The target is a stress responsive A/B barrel domain from Bacteroidia: MIKHLVLFKLKAFATEAAKTAKLNEIKKSLEALPATIKVIKSLEVGINVNPDEDYDIALSVEVETMDDLEIYAKHPDHVACGAILRAVMQSRACVDYLI

The starting design is a 74-residue minibinder: SSEEEEELDEQLLKIFDKLDDEELEDYYDFFGPRIFLDILKQVIKHAIKKGKSKKFWKRYEKFKKKFEEEEKKR

Co-folded model of the target and the binder:
């Protein structure tokens, strides 16, 4: 089993309300993926609640194999989620590990 | 199945066809070079298979070449 763990930091927003609305939009889009991307064994999205930490949102995905991770990464529905994130993303960090 | 792969490739082509050049460059930053280049290769291959004009798929060939050169410099 592979855990795909991704952190995203968004660009600056004019208001906190605009940033919160965007984070919730991103969360909803990512949470829809398990319905269509069958290699996903589990998916969780968390929005940061700690103002002392820099990253805004975490994505945790479990897939069986590294080949399945590539299927997930290249899936059109995942690529479409990238459209929402790419417009507002400042930084991304990722680690993939065995569990 | 081959039919499911064809459907996914067509979906990728439709997504990329809606993006302007700046948006395509943003995808390179989002996916990183290896995944983005692989997606471009799939889109180009599918466009050729479907008989799209050279003008149509050459746009993606330009981006693929640009980012392959950037990978060599890293």
């Amino acid at each position: 089993m592979i855990k795909h763990l991704v952190l995203f930091k968004l660009k600056a927003f004019a208001t906190e309300a605009a940033k919160t609305a965007k984070l919730n939009e991103i969360k909803k889009s990512l949470e829809a993926l398990p319905a269509t991307i069958k290699v996903i064994k589990s998916l969780e999205v968390g929005i940061n609640v700690n103002p002392d930490e820099d990253y805004d949102i975490a994505l945790s995905v479990e897939v069986e194999t590294m080949d399945d991770l590539e299927i997930y990464a290249k899936h059109p529905d995942h690529v479409a989620c990238g459209a929402i994130l790419r417009a507002v993303m400042q930084s991304r960090a990722c680690v993939d590990y065995l569990i | 199945s081959s039919e499911e792969e064809e459907e996914l490739d067509e979906q990728l082509l439709k997504i990329f066809d809606k993006l302007d050049d700046e948006e395509l460059e943003d995808y390179y930053d989002f996916f990183g070079p290896r995944i983005f280049l692989d997606i471009l290769k799939q889109v180009i291959k599918h466009a050729i298979k479907k008989g799209k004009s050279k003008k149509f798929w050459k746009r993606y060939e330009k981006f693929k070449k640009k980012f392959e050169e950037e990978e060599k410099k890293r």

The site is mostly helical, running from the target's E70 to M89, with F8 and R92 contributed by strands. Binder helix 1 lies over the target's P76 and V79, helix 2 reaches from its H78 to M89, and helix 3 sits by its E70, A73 and K74. All structures and binding effects here come from computation, not measurement.

Each variant is built on the working design, the best so far. Apart from the target's F8, residues numbered below 70 belong to the binder, and the rest to the target.

## Variant 1: I15V and F31M

I15 in helix 1 rests on the target's P76 and V79, and F31 in helix 2 on H78 and V79. If tested, I15V with F31M should come out behind the working design. The variant has no reliable modelled placement. Both edits shrink side chains around V79, which may loosen the fit, but their effects can't be separated.

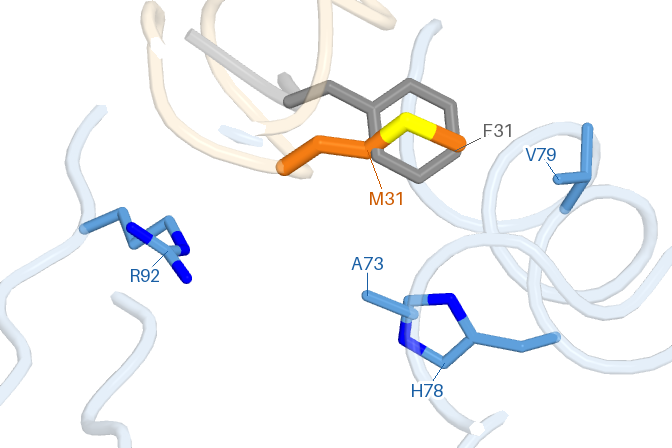
F31M by the target's A73, H78, V79 and R92, with the old side chain gray, the new one orange and target residues blue. Throughout, dashed lines are the polar contacts of just the one model drawn; the description keeps to bonds found in a majority of the models.

## Variant 2: D26V

D26 in helix 2 forms a salt bridge with the target's R86. The D26V variant is predicted to bind less tightly than the working design. Its position on the target is uncertain, but valine cannot pair with arginine's positive charge, a likely cost.

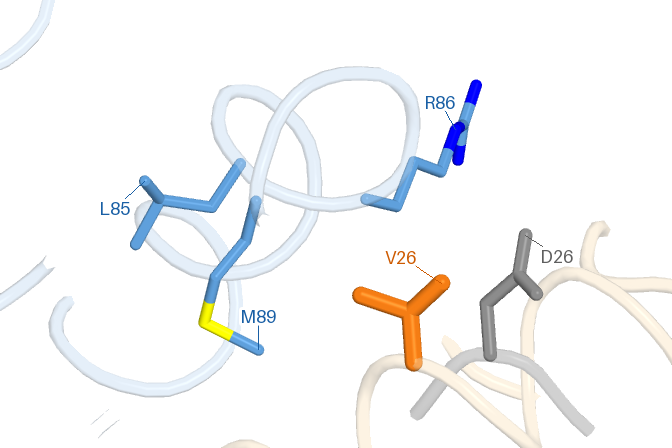
D26V beside the target's L85, R86 and M89.

## Variant 3: F30N and R34V

F30 in helix 2 sits against the target's F8, G82, L85 and M89, while R34 in helix 3 pairs with E70. With F30N and R34V, the binder is expected to bind less tightly. No dependable arrangement emerges. Losing the ring from a greasy patch could be responsible, as could losing the charge pair.

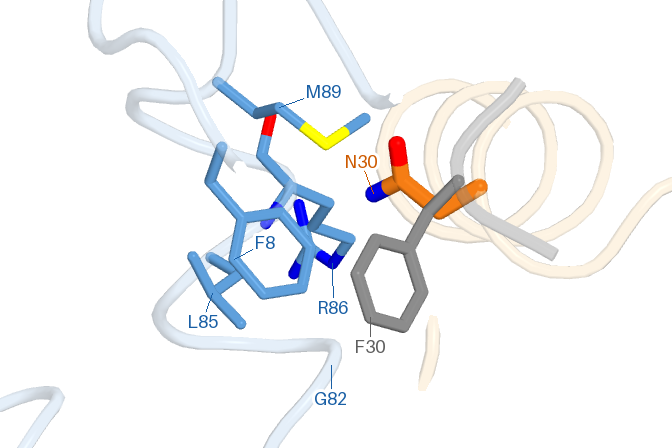
F30N, with the variant laid onto the earlier design's pose, near the target's F8, G82, L85, R86 and M89.

## Variant 4: E23K

E23 in helix 2 also makes a salt bridge with the target's R86. Judged against the working design, E23K weakens predicted binding. The modelled complex is uncertain, though lysine would plausibly repel the arginine that glutamate attracts.

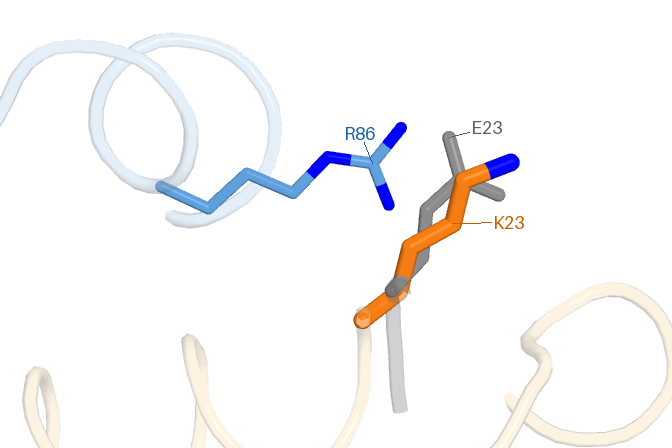
E23K and the target's R86.

## Variant 5: D29E

D29 in helix 2 only grazes the target's M89. In a test, D29E should come out about level with the working design. E29 makes no lasting target contact, and the binder's I35 slips off A73. Keeping the charge at a peripheral position probably changes little, and the edit is not kept.

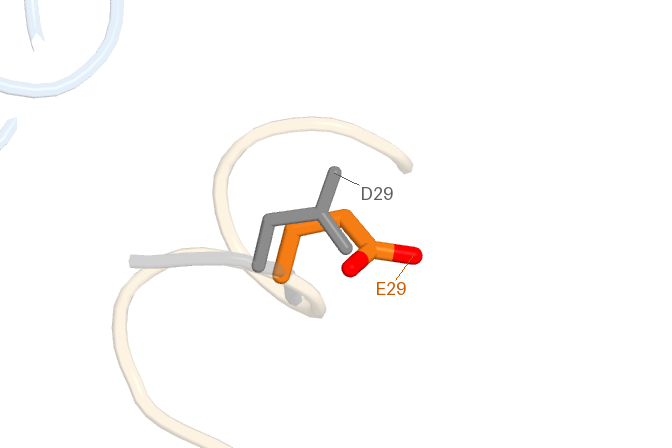
D29E, with no target residue close enough to draw.

## Variant 6: F31L

F31 leans its ring on the target's H78 and V79. The F31L variant is predicted to bind far more tightly than the working design.

L31 itself only brushes A73, H78 and V79, but its neighbors gain. The binder's F16 reaches V79, and F30 adds packing on H78 and a backbone hydrogen bond to R92, while Y27 gives up its packing on A83. The smaller leucine may let the surrounding residues seat better. F31L joins the working design.

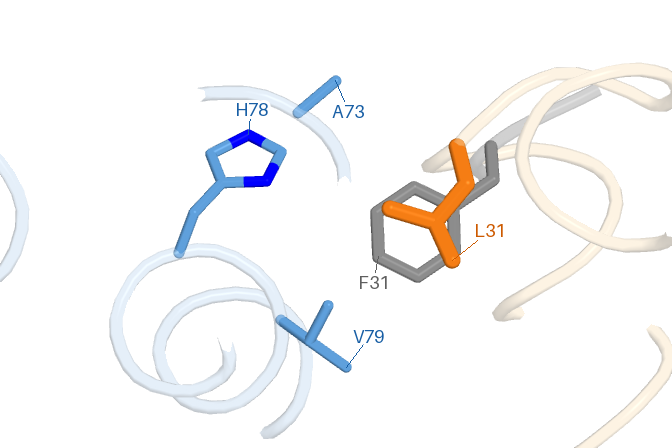
F31L among the target's A73, H78 and V79.

## Variant 7: Y27L

Y27 in helix 2 hydrogen bonds to the target's backbone at V79 and A83, and lies against V79, G82 and R86. With Y27L, the binder is expected to hold less tightly. L27 keeps only the V79 and G82 contacts. The binder's F16 also leaves V79, and D26 loses its bridge to R86. Leucine lacks tyrosine's reach and hydroxyl, and both probably matter here.

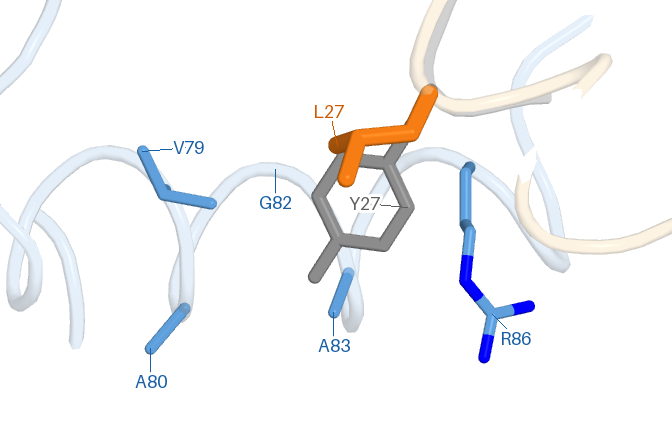
Y27L by the target's V79, A80, G82, A83 and R86.

## Variant 8: L8R and Q11N

L8 and Q11, in helix 1, both touch the target's P76. Relative to the working design, L8R with Q11N lowers predicted affinity. Both new side chains still touch P76, so the contacts explain neither the drop nor which edit causes it.

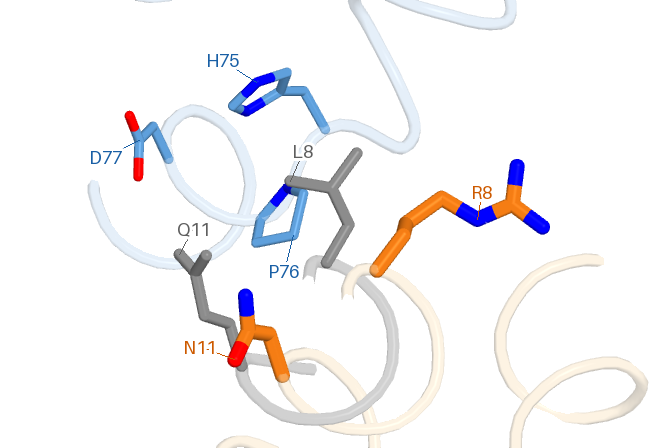
L8R and Q11N near the target's H75, P76 and D77.

## Variant 9: I15F

I15 now covers the target's P76, V79 and A80. If I15F is tested, it should fall behind the working design. F15 keeps V79 and A80 but loses P76. The binder's L31 settles onto V79, while Y27 loses its hydrogen bond to that residue's backbone. The bulky ring may disturb the fit around V79.

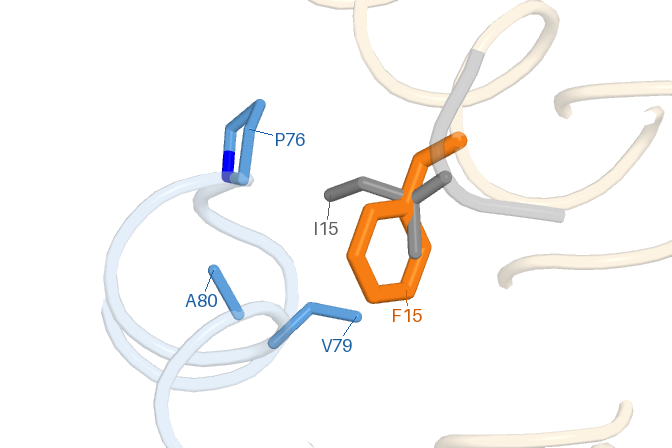
I15F against the target's P76, V79 and A80.

## Variant 10: D38M

D38 in helix 3 forms a salt bridge with the target's K74 but also sits near the negative E70. The D38M variant is predicted to bind about as tightly as the working design. M38 rests on E70 and K74, and the binder's Q42 gains packing and a hydrogen bond with K74 as I35 leaves it. Removing an attraction and a repulsion together may roughly cancel. The edit is not kept.

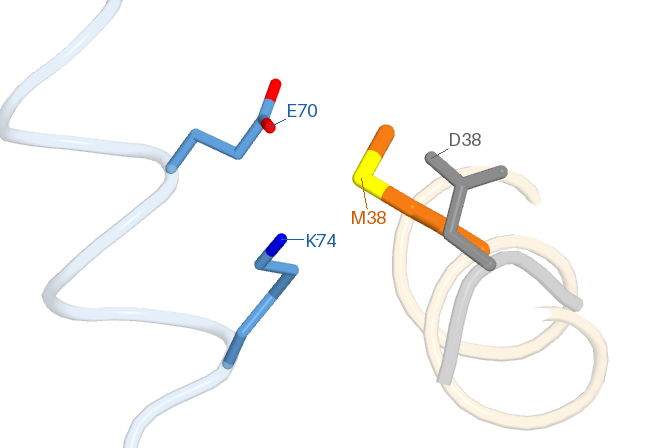
D38M beside the target's E70 and K74.

## Variant 11: Q42D

Q42 in helix 3 makes only slight contact with the target's K74. With Q42D, the binder is expected to bind about as tightly as before. D42 forms a salt bridge to K74, but the binder's D38 loses its own, and both D38 and I35 stop packing there. The lysine seems simply to trade partners, and Q42 stays.

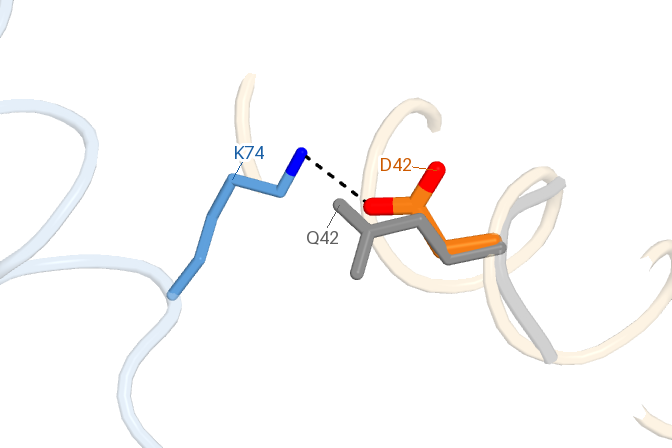
Q42D and the target's K74.

## Variant 12: Q11R and D38S

Q11 touches the target's P76, and D38 pairs with K74 while lying close to E70. Judged against the working design, Q11R with D38S improves predicted binding.

R11 keeps P76 and adds a salt bridge to D77. S38 and the binder's Q42 both hydrogen bond to K74, though I35 loses contact with it. The new charge pair may help, as may holding K74 without an acid beside E70, but neither edit is tried alone. Both are carried forward.

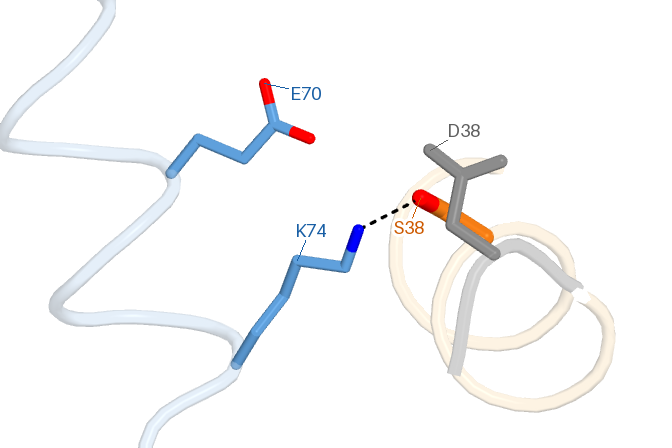
D38S by the target's E70 and K74.

## Variant 13: D29L

D29 lightly brushes the target's M89 and R92. Put to a test, D29L should trail the working design.

L29 lies against M89 and Q90. Elsewhere on the binder, I15 gains A80, F30 gains C81, and D26 hydrogen bonds to the backbone of A87. However, D26 loses its bridge to R86, and Y27 loses both its R86 contact and its hydrogen bond to V79. The new packing may pull helix 2 away from more valuable interactions.

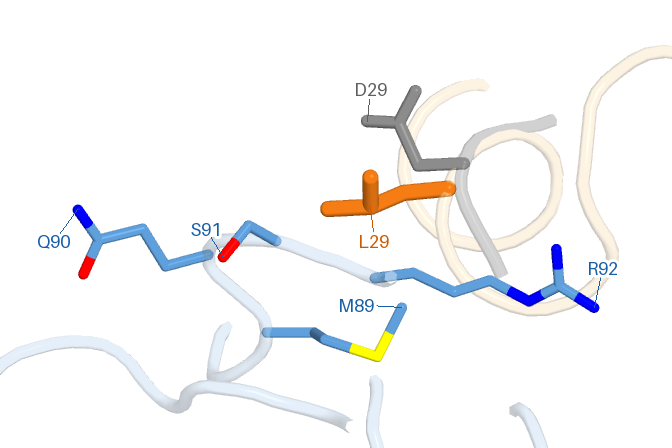
D29L near the target's M89, Q90, S91 and R92.

## Variant 14: L31M

L31 sits just within reach of the target's A73, H78, V79 and R92. The L31M variant is predicted to bind far less tightly than the working design. M31 presses on V79, and the contacts don't account for so large a loss. Leucine's compact, branched shape may fit where a longer, flexible chain does not.

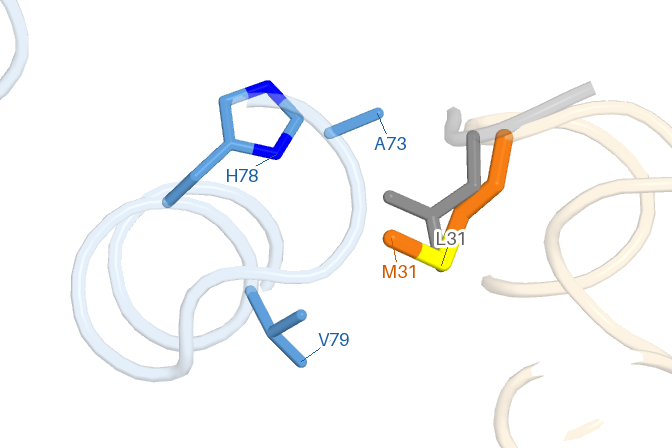
L31M among the target's A73, H78 and V79.

## Variant 15: L31Q

The same L31, skimming the target's A73, H78, V79 and R92, now becomes glutamine. With L31Q, the binder is expected to bind far less tightly.

Q31 just grazes A73 and H78. The binder's L8 gains H75 and F30 gains R86, but I15 leaves V79, E23 stops packing on R86, and Y27 loses its hydrogen bond to V79. With phenylalanine, methionine and glutamine all behind leucine, this position appears to need both the right shape and a nonpolar surface.

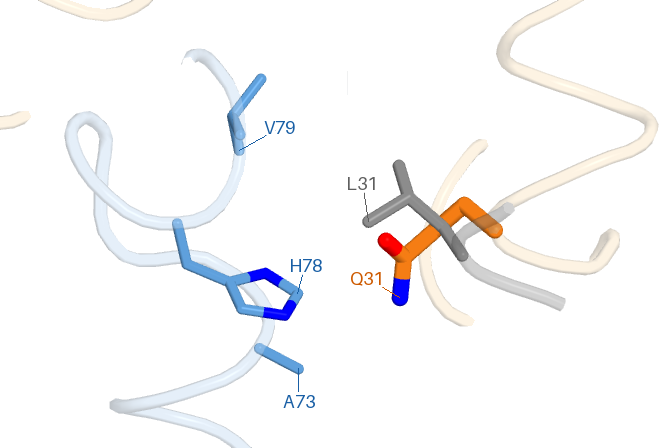
L31Q by the target's A73, H78 and V79.

## Variant 16: L8N

L8 in helix 1 rests on the target's P76. Compared with the working design, L8N strengthens predicted binding. N8 touches the same proline, so the contacts leave the gain unexplained. A small polar side chain may suit this edge of the interface. L8N is carried forward.

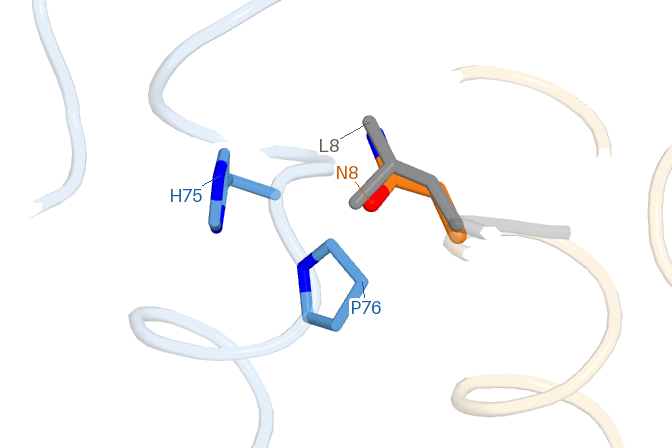
L8N beside the target's H75 and P76.

## Variant 17: D29L

D29 still skims the target's M89 and R92, now in a binder carrying N8. If tested here, D29L should come out behind the working design. L29 rests on M89, and the binder's F30 again gains C81. Once more D26 bonds to the backbone of A87 and loses its bridge to R86. The repeat suggests that this is a poor exchange.

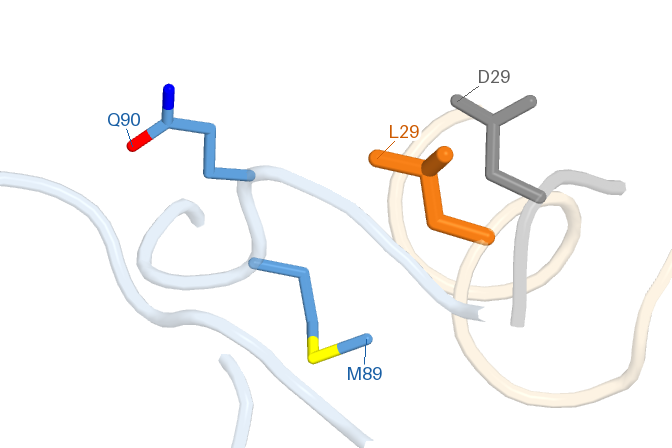
D29L near the target's M89 and Q90.

## The final design

The best design carries L8N, Q11R, F31L and D38S. It has a confidently modelled interface and is predicted to bind far more tightly than the start: SSEEEEENDERLLKIFDKLDDEELEDYYDFLGPRIFLSILKQVIKHAIKKGKSKKFWKRYEKFKKKFEEEEKKR

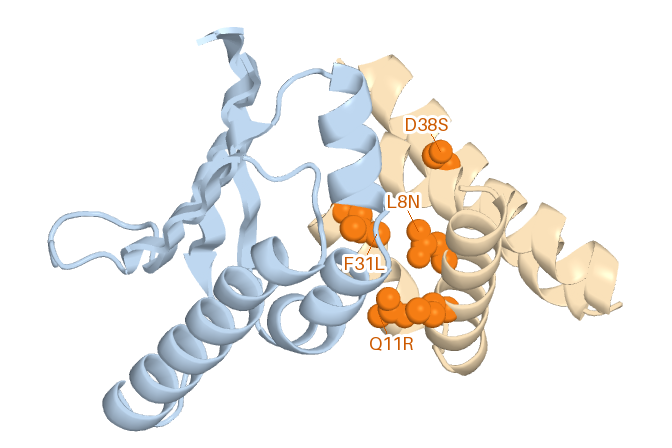
The final complex, with the target pale blue, the binder pale orange and side chains that differ from the start as orange spheres.

## What this target wants

The predictions favor a nonpolar center around the target's P76, V79 and G82. The binder's L12 and I15 cover one side, and phenylalanine is disfavored at 15. Tyrosine at 27 combines packing with hydrogen bonds to the target's backbone. F30 fills the patch at the target's F8, L85 and M89, although it is never edited alone. The clearest preference is leucine at 31, despite its light contact, over phenylalanine, methionine or glutamine.

Around that center, the predictions favor acids at binder positions 23 and 26, facing the target's R86, and asparagine at 8. They also favor the combination of arginine at 11, reaching the target's D77, and serine at 38, which holds K74 alongside the binder's Q42.

They argue against a positive charge at 23, valine at 26, and leucine at 27 or 29. An added contact is worth checking for what it displaces: an acid at 42 merely moves a salt bridge, while leucine at 29 gains packing and costs the one between the binder's D26 and the target's R86.